Interviewer: The target is the flagellar export protein FliJ from Thiomicrospira.

Target sequence: MSRSKRMQVIADLAEEEMATAHATLKEVTNQRDYVQVQMNDLKQYLNEYVIKLTTSGQQFMPIQLQTTQAFIEKLKTAIENQQEQLDSLEDIVKMAHEQWTEKRVRFNALQKVCQKLQRDERVALDRAEQRLMDDLAAQKFLK

Starting minibinder sequence: MRYRRLRRRLRRRYRRLRRKIRAAARAGDPVLLAFYIYQLALTELYLDALDFMEAADRPDGWGEPDPFPERPGRFIERMVDREEAA

The two are predicted to dock like this:
Amino acid sequence: MSRSKRMQVIADLAEEEMATAHATLKEVTNQRDYVQVQMNDLKQYLNEYVIKLTTSGQQFMPIQLQTTQAFIEKLKTAIENQQEQLDSLEDIVKMAHEQWTEKRVRFNALQKVCQKLQRDERVALDRAEQRLMDDLAAQKFLK
Amino acid sequence: MRYRRLRRRLRRRYRRLRRKIRAAARAGDPVLLAFYIYQLALTELYLDALDFMEAADRPDGWGEPDPFPERPGRFIERMVDREEAA
């Protein structure tokens, strides 16, 4: 096995690691984006409830008011939990991006080495072929 | 029970998330594990909210139509629908 082929095996493994890191980054980014949409929806719904309570709350029966206030508290709790989840996902996205970047740089460097080795081997092969053709031509001339 | 269908969907989601948490833990995938644990906690909050709202909607407790533009159960259902479409 030539040096370039041995290095290509190593580069192929690095490419697989890069692809895995990229898939992880894509997945956590999707999760972060989903949580952000949920957060925005929860906040919007809470605001609608608060506005309704402040503008029409005097018209509510006591049980309607109690039920509305209890649901508002449930929404506030959900928003707080989602904010914590979003904060954690943002950190995880940053780490996944850093990991993918490291794998990408490593793969690119290994691929450049493989390309150089392949070129060097091609040049060496071409020189050997030219020497053989020169030798064969010299033998033919002496006969 | 006004929210019977939605409660059944949330309970099904709860069971599914528990399975995914076990799978992520076995695979040693801390990112998916954290994500599924938070989604489970959110599902529990929705179930708690439905229990509270169902008690308030009982005929002896609340006889008039909900004055809000979107009922809590409809909002939670929309959130679950969006999650299932993603």

Designer: All structures and binding outcomes here are predictions drawn from a modeled interface, not measurements.

Interviewer: What happens with Trp62Tyr/Glu83Lys, in the binder's loop and third helix?

Designer: The design is less likely to bind, by the model, so the parent sequence stays. Trp62 lies against the target's Ile63, Gln64 and Thr67, while Glu83 hydrogen bonds to its Tyr34. The variant cannot be placed reliably on the target. Either the smaller ring or the reversed charge could be responsible.

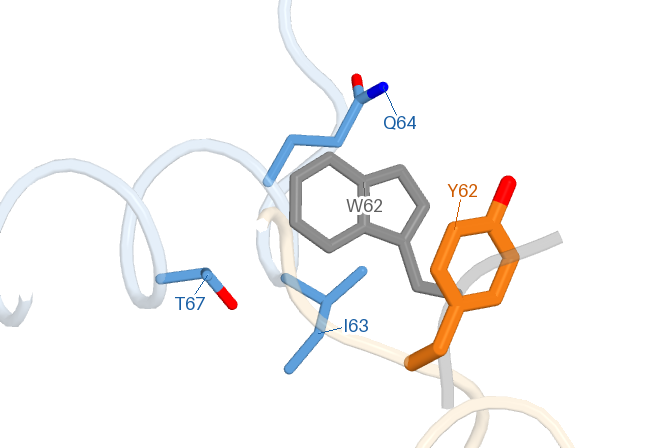
Trp62Tyr is overlaid on the earlier pose, with the old side chain gray, the new one orange and target residues Ile63, Gln64 and Thr67 blue. Each close-up shows one of several predicted models, with close polar atoms joined by dashes; the text counts only contacts that most of the models share.

Interviewer: And Tyr38Asn, in the binder's second helix?

Designer: Computed binding goes up, and this becomes the parent sequence. The tyrosine rests against the target's Gln85, whereas asparagine hydrogen bonds to its Gln82. A short amide seems to suit this polar patch better than a bulky ring, even though some nonpolar contacts farther along the helix are lost.

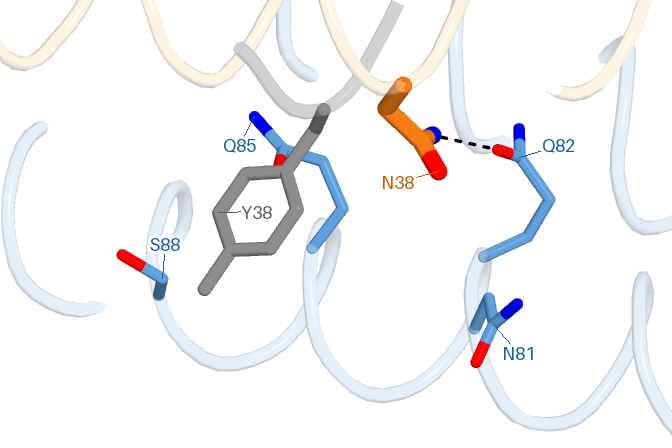
Tyr38Asn is shown with target residues Asn81, Gln82, Gln85 and Ser88.

Interviewer: What about Leu32Arg, earlier in that helix?

Designer: The calculation favors it, and it is carried forward. Leucine only grazes the target's Glu27 and Gln31. Arginine reaches Glu27 and forms a salt bridge, so the gain probably comes from giving that acid a positive partner.

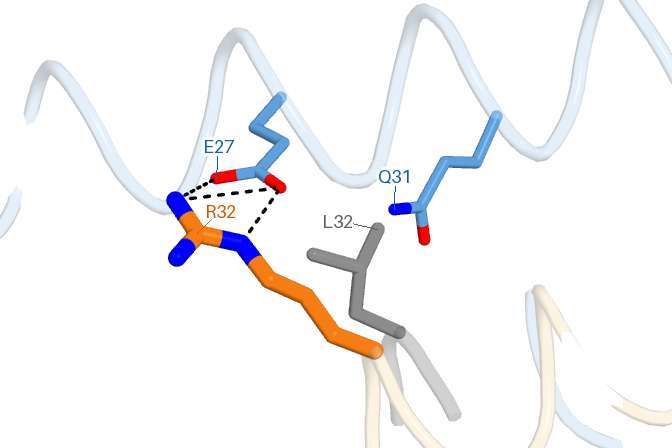
Leu32Arg is shown with target residues Glu27 and Gln31.

Interviewer: How does Phe52Gln fare, toward the other end of the helix?

Designer: It scores far below the parent sequence and is dropped. The phenyl ring covers the target's Ala70 and Lys74, and glutamine hardly reaches either. Lysine has a long hydrocarbon stem beneath its charge, so this spot likely rewards a nonpolar surface that an amide cannot supply.

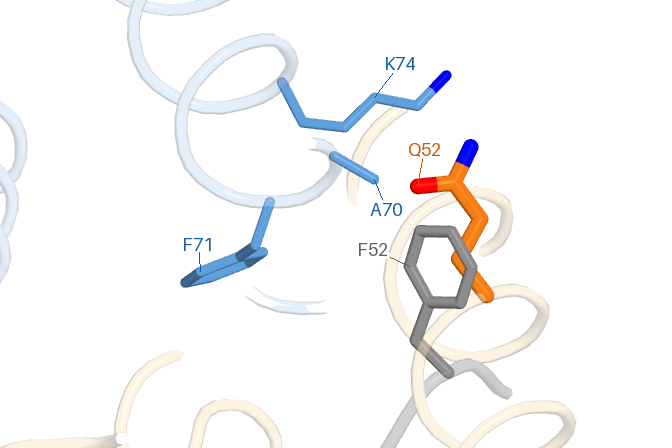
Phe52Gln is shown with target residues Ala70, Phe71 and Lys74.

Interviewer: And Leu45Phe/Pro65Gln, in the second helix and the loop after it?

Designer: This design is more likely to bind, by the model, and both mutations join the parent sequence. Phe45 keeps leucine's contacts with the target's Lys74 and Ala78 and adds Leu75. Pro65 lies against the target's Gln59 and Phe60, whereas Gln65 makes a backbone hydrogen bond to its Gln64. The binder's Asn38 also gains a hydrogen bond to the backbone of the target's Asn81. Fuller packing and a less constrained loop are both plausible reasons, but neither mutation is isolated.

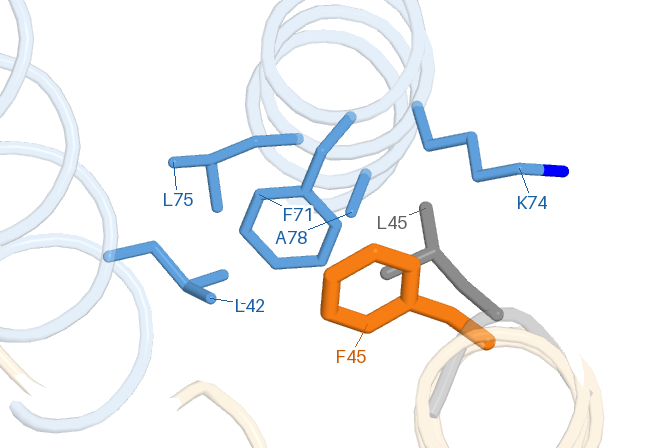
Leu45Phe is shown with target residues Leu42, Phe71, Lys74, Leu75 and Ala78.

Interviewer: What does Pro69Phe do in that loop?

Designer: Computed binding goes down, so proline stays. It sits against the target's Glu48 and Tyr49, while phenylalanine meets the target's Thr68 instead. The binder's Gln65 also loses its backbone hydrogen bond. Proline restricts the backbone, and it may hold the loop in a shape that fits.

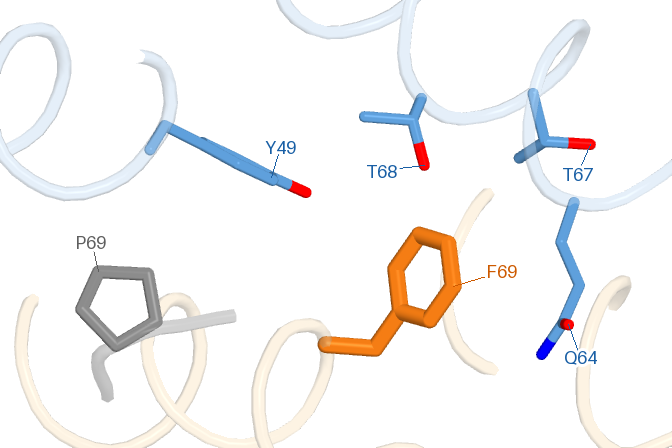
Pro69Phe is shown with target residues Tyr49, Gln64, Thr67 and Thr68, with the old binder overlaid on the new pose.

Interviewer: And Pro72Ser, in the third helix?

Designer: The calculation disfavors it, and it is set aside. Proline touches the target's Phe71. Serine instead contacts the target's Tyr45 and hydrogen bonds to its Tyr49, while the binder's Phe52 loses the target's Ala70 and Lys74. The new bond apparently cannot make up for proline's nonpolar contact or its rigidity.

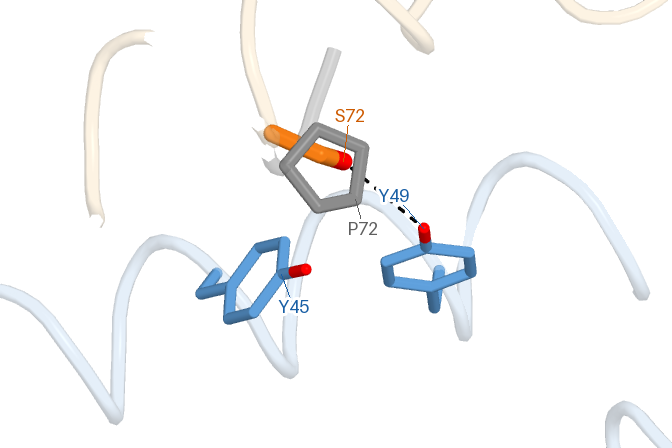
Pro72Ser is shown with target residues Tyr45 and Tyr49, with the old binder overlaid on the new pose.

Interviewer: Back in the second helix, what about Phe52Leu?

Designer: It scores about level with the parent sequence, which keeps phenylalanine. Leucine touches the same target residues: Thr67, Ala70, Phe71 and Lys74. Set beside the glutamine result, this suggests that the position needs hydrophobic bulk, with an aromatic ring optional.

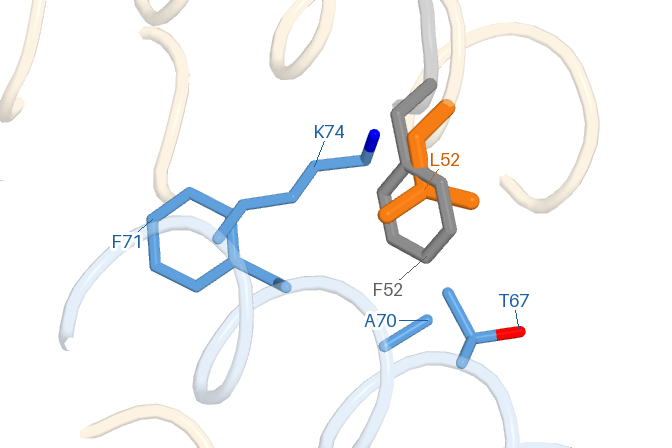
Phe52Leu is shown with target residues Thr67, Ala70, Phe71 and Lys74.

Interviewer: How about Phe75Ile, in the third helix?

Designer: The model makes this one less likely to bind, so Phe75 remains. Its ring spans the target's Asp41, Leu42 and Tyr45, but isoleucine keeps only Tyr45. Being hydrophobic seems insufficient here, probably because the shorter, branched side chain lacks the ring's reach.

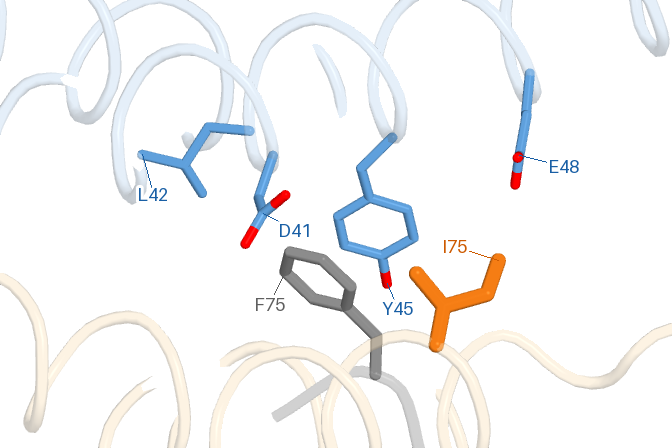
Phe75Ile is shown with target residues Asp41, Leu42, Tyr45 and Glu48.

Interviewer: What happens with Phe52Lys?

Designer: Computed binding falls sharply, and the mutation is discarded. Where phenylalanine covers the target's Thr67, Ala70, Phe71 and Lys74, lysine finds no lasting contact. The whole binder shifts, and its Phe35 leaves the target's Tyr34 and Val35. A charge is probably costly on this largely nonpolar patch, especially beside the target's own Lys74.

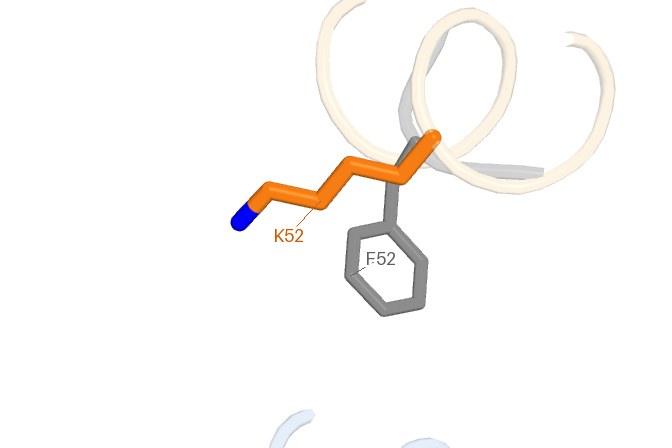
Phe52Lys is shown with the old binder overlaid on the new pose and no target residue near enough to draw.

Interviewer: And Phe35Ile/Trp62Asn, in the second helix and the loop?

Designer: The pair scores below the parent sequence, and neither is kept. Phe35 lies across the target's Gln31, Tyr34 and Val35, while isoleucine touches Glu27 and Gln31. Trp62 rests on the target's Gln64 and Thr67, where asparagine has no stable partner. Both mutations remove a broad aromatic surface, so either could explain the decline.

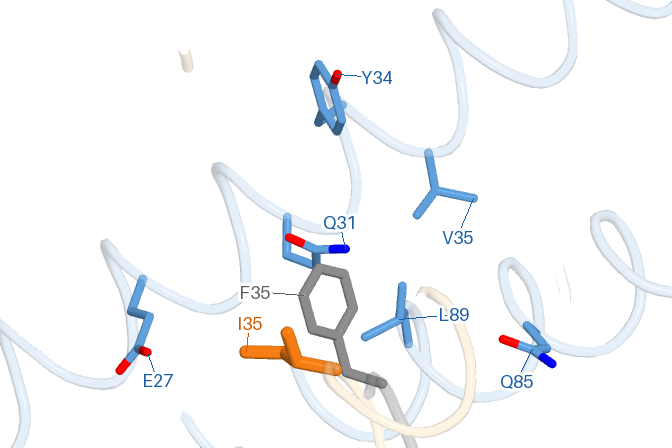
Phe35Ile is shown with target residues including Glu27, Gln31, Tyr34 and Val35.

Interviewer: What about Ala34Glu/Phe75Ile, one in the second helix and one in the third?

Designer: This design is disfavored by the calculation, and the parent sequence stands. Ala34 only brushes the target's Gln85, whereas glutamate hydrogen bonds to its Ser88. Ile75 again loses the target's Asp41 and Leu42. Since Phe75Ile is disfavored alone, it may account for the result. Glu34 does not rescue it, and its own effect is unknown.

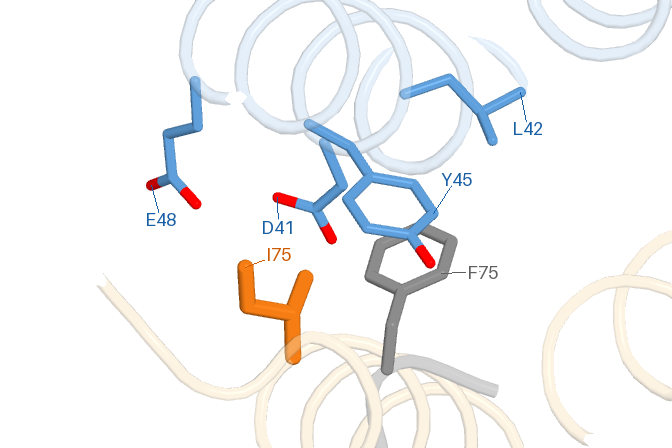
Phe75Ile is shown with target residues Asp41, Leu42, Tyr45 and Glu48.

Interviewer: And Ala86Leu, at the binder's C-terminus?

Designer: Computed binding is essentially unchanged, so alanine stays. Both side chains touch the target's Tyr34. Leucine finds no additional partner, which suggests that extra bulk has little to offer at this edge.

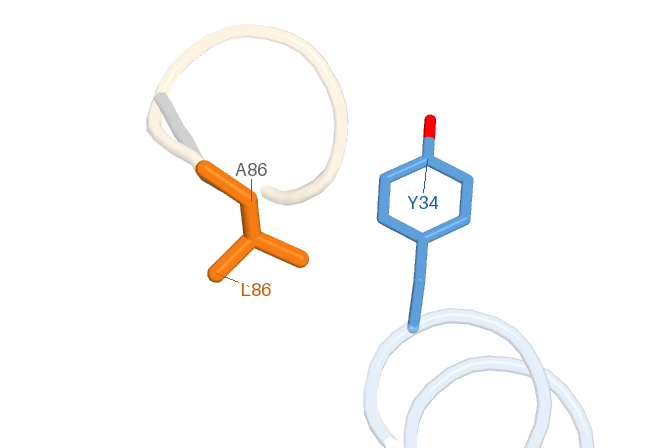
Ala86Leu is shown with target residue Tyr34.

Interviewer: What does Phe45Trp do in the second helix?

Designer: The calculation neither favors nor disfavors it, and phenylalanine is retained. Tryptophan keeps the target's Lys74, Leu75 and Ala78, adds Phe71 and hydrogen bonds to the backbone of Lys74. However, the binder's Asp48 loses its salt bridge to that lysine, and its Asn38 loses the bond to the target's Asn81. The larger ring fits, but the gains and losses may cancel.

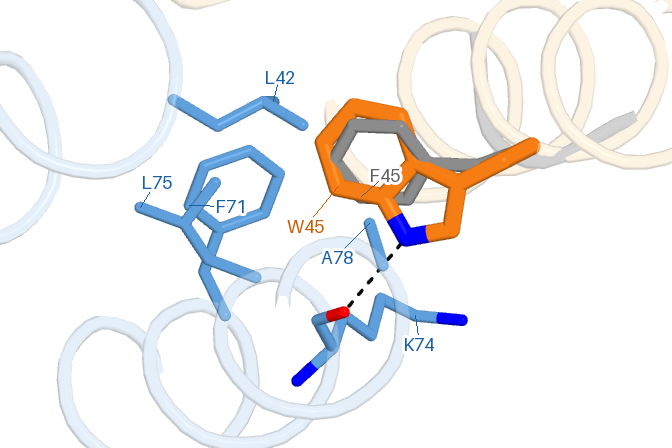
Phe45Trp is shown with target residues Leu42, Phe71, Lys74, Leu75 and Ala78.

Interviewer: How does Glu70Asp fare, in the loop?

Designer: It scores below the parent sequence and is not adopted. Glu70 makes a backbone hydrogen bond to the target's Tyr45, despite sitting near the like-charged Glu48 of the target. Aspartate keeps the charge but holds no consistent contact. A backbone bond does not use the side chain directly, so the mutation may act by changing the loop's shape.

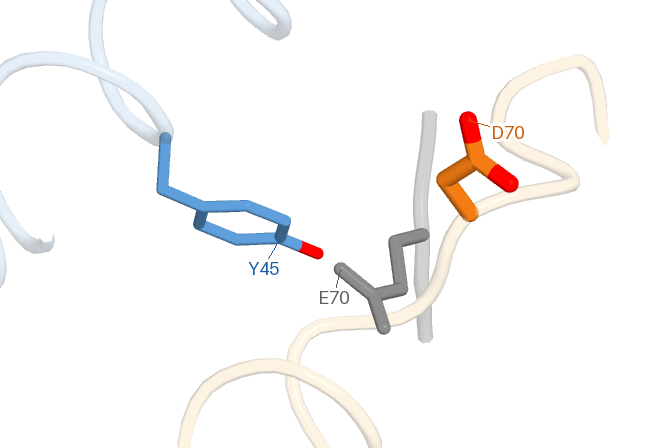
Glu70Asp is shown with target residue Tyr45.

Interviewer: And Glu70Lys?

Designer: By the model, it is much less likely to bind, so glutamate stays. Lysine might be expected to pair with the target's Glu48, but it settles on no partner, and the bond to the target's Tyr45 disappears. Both replacements lose that bond, which again points to loop geometry. The contacts do not explain why lysine fares so much worse.

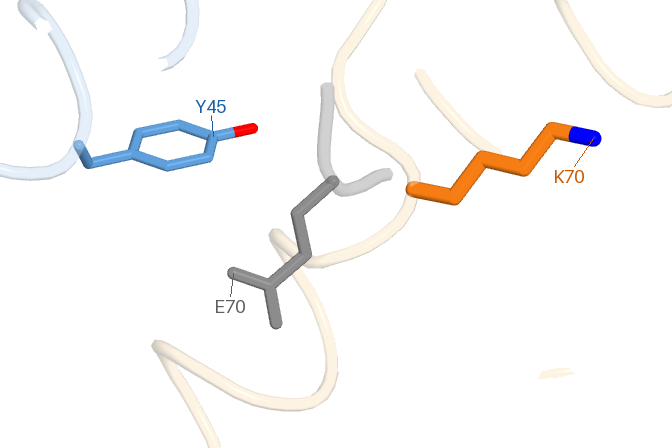
Glu70Lys is shown with target residue Tyr45.

Interviewer: Which design comes out best overall?

Designer: The one carrying Leu32Arg/Tyr38Asn/Leu45Phe/Pro65Gln. It scores far above the starting design, and its interface is predicted with confidence.

Its sequence is: MRYRRLRRRLRRRYRRLRRKIRAAARAGDPVRLAFYINQLALTEFYLDALDFMEAADRPDGWGEQDPFPERPGRFIERMVDREEAA

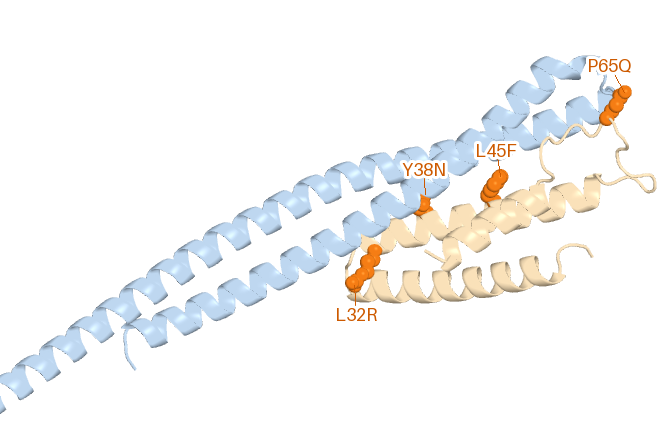
The whole final complex is shown with the target pale blue, the binder pale orange and side chains that differ from the start as orange spheres.

Interviewer: So what does this target want from a binder?

Designer: The predictions favor hydrophobic side chains on the target's nonpolar patches, with matched polar partners around them. Binder position 52 needs hydrophobic bulk, phenylalanine or leucine, against the target's Ala70, Phe71 and Lys74. Position 75 prefers phenylalanine's reach across the target's Asp41, Leu42 and Tyr45. Position 45 accepts either phenylalanine or tryptophan near the target's Leu75. The binder's Phe35 and Trp62 look worth keeping, though they change only in paired mutations.

Among polar positions, the model favors arginine at 32 for the target's Glu27 and asparagine at 38 for its Gln82. In and just after the loop, it prefers Pro69, Glu70 and Pro72 to the replacements tried, while Gln65 is supported only together with Phe45.

The predictions argue against glutamine or lysine at 52, isoleucine at 75, and shortening or reversing the charge of Glu70. They also caution against judging a mutation by one new hydrogen bond or a nearby opposite charge, since packing and loop shape can be lost in exchange.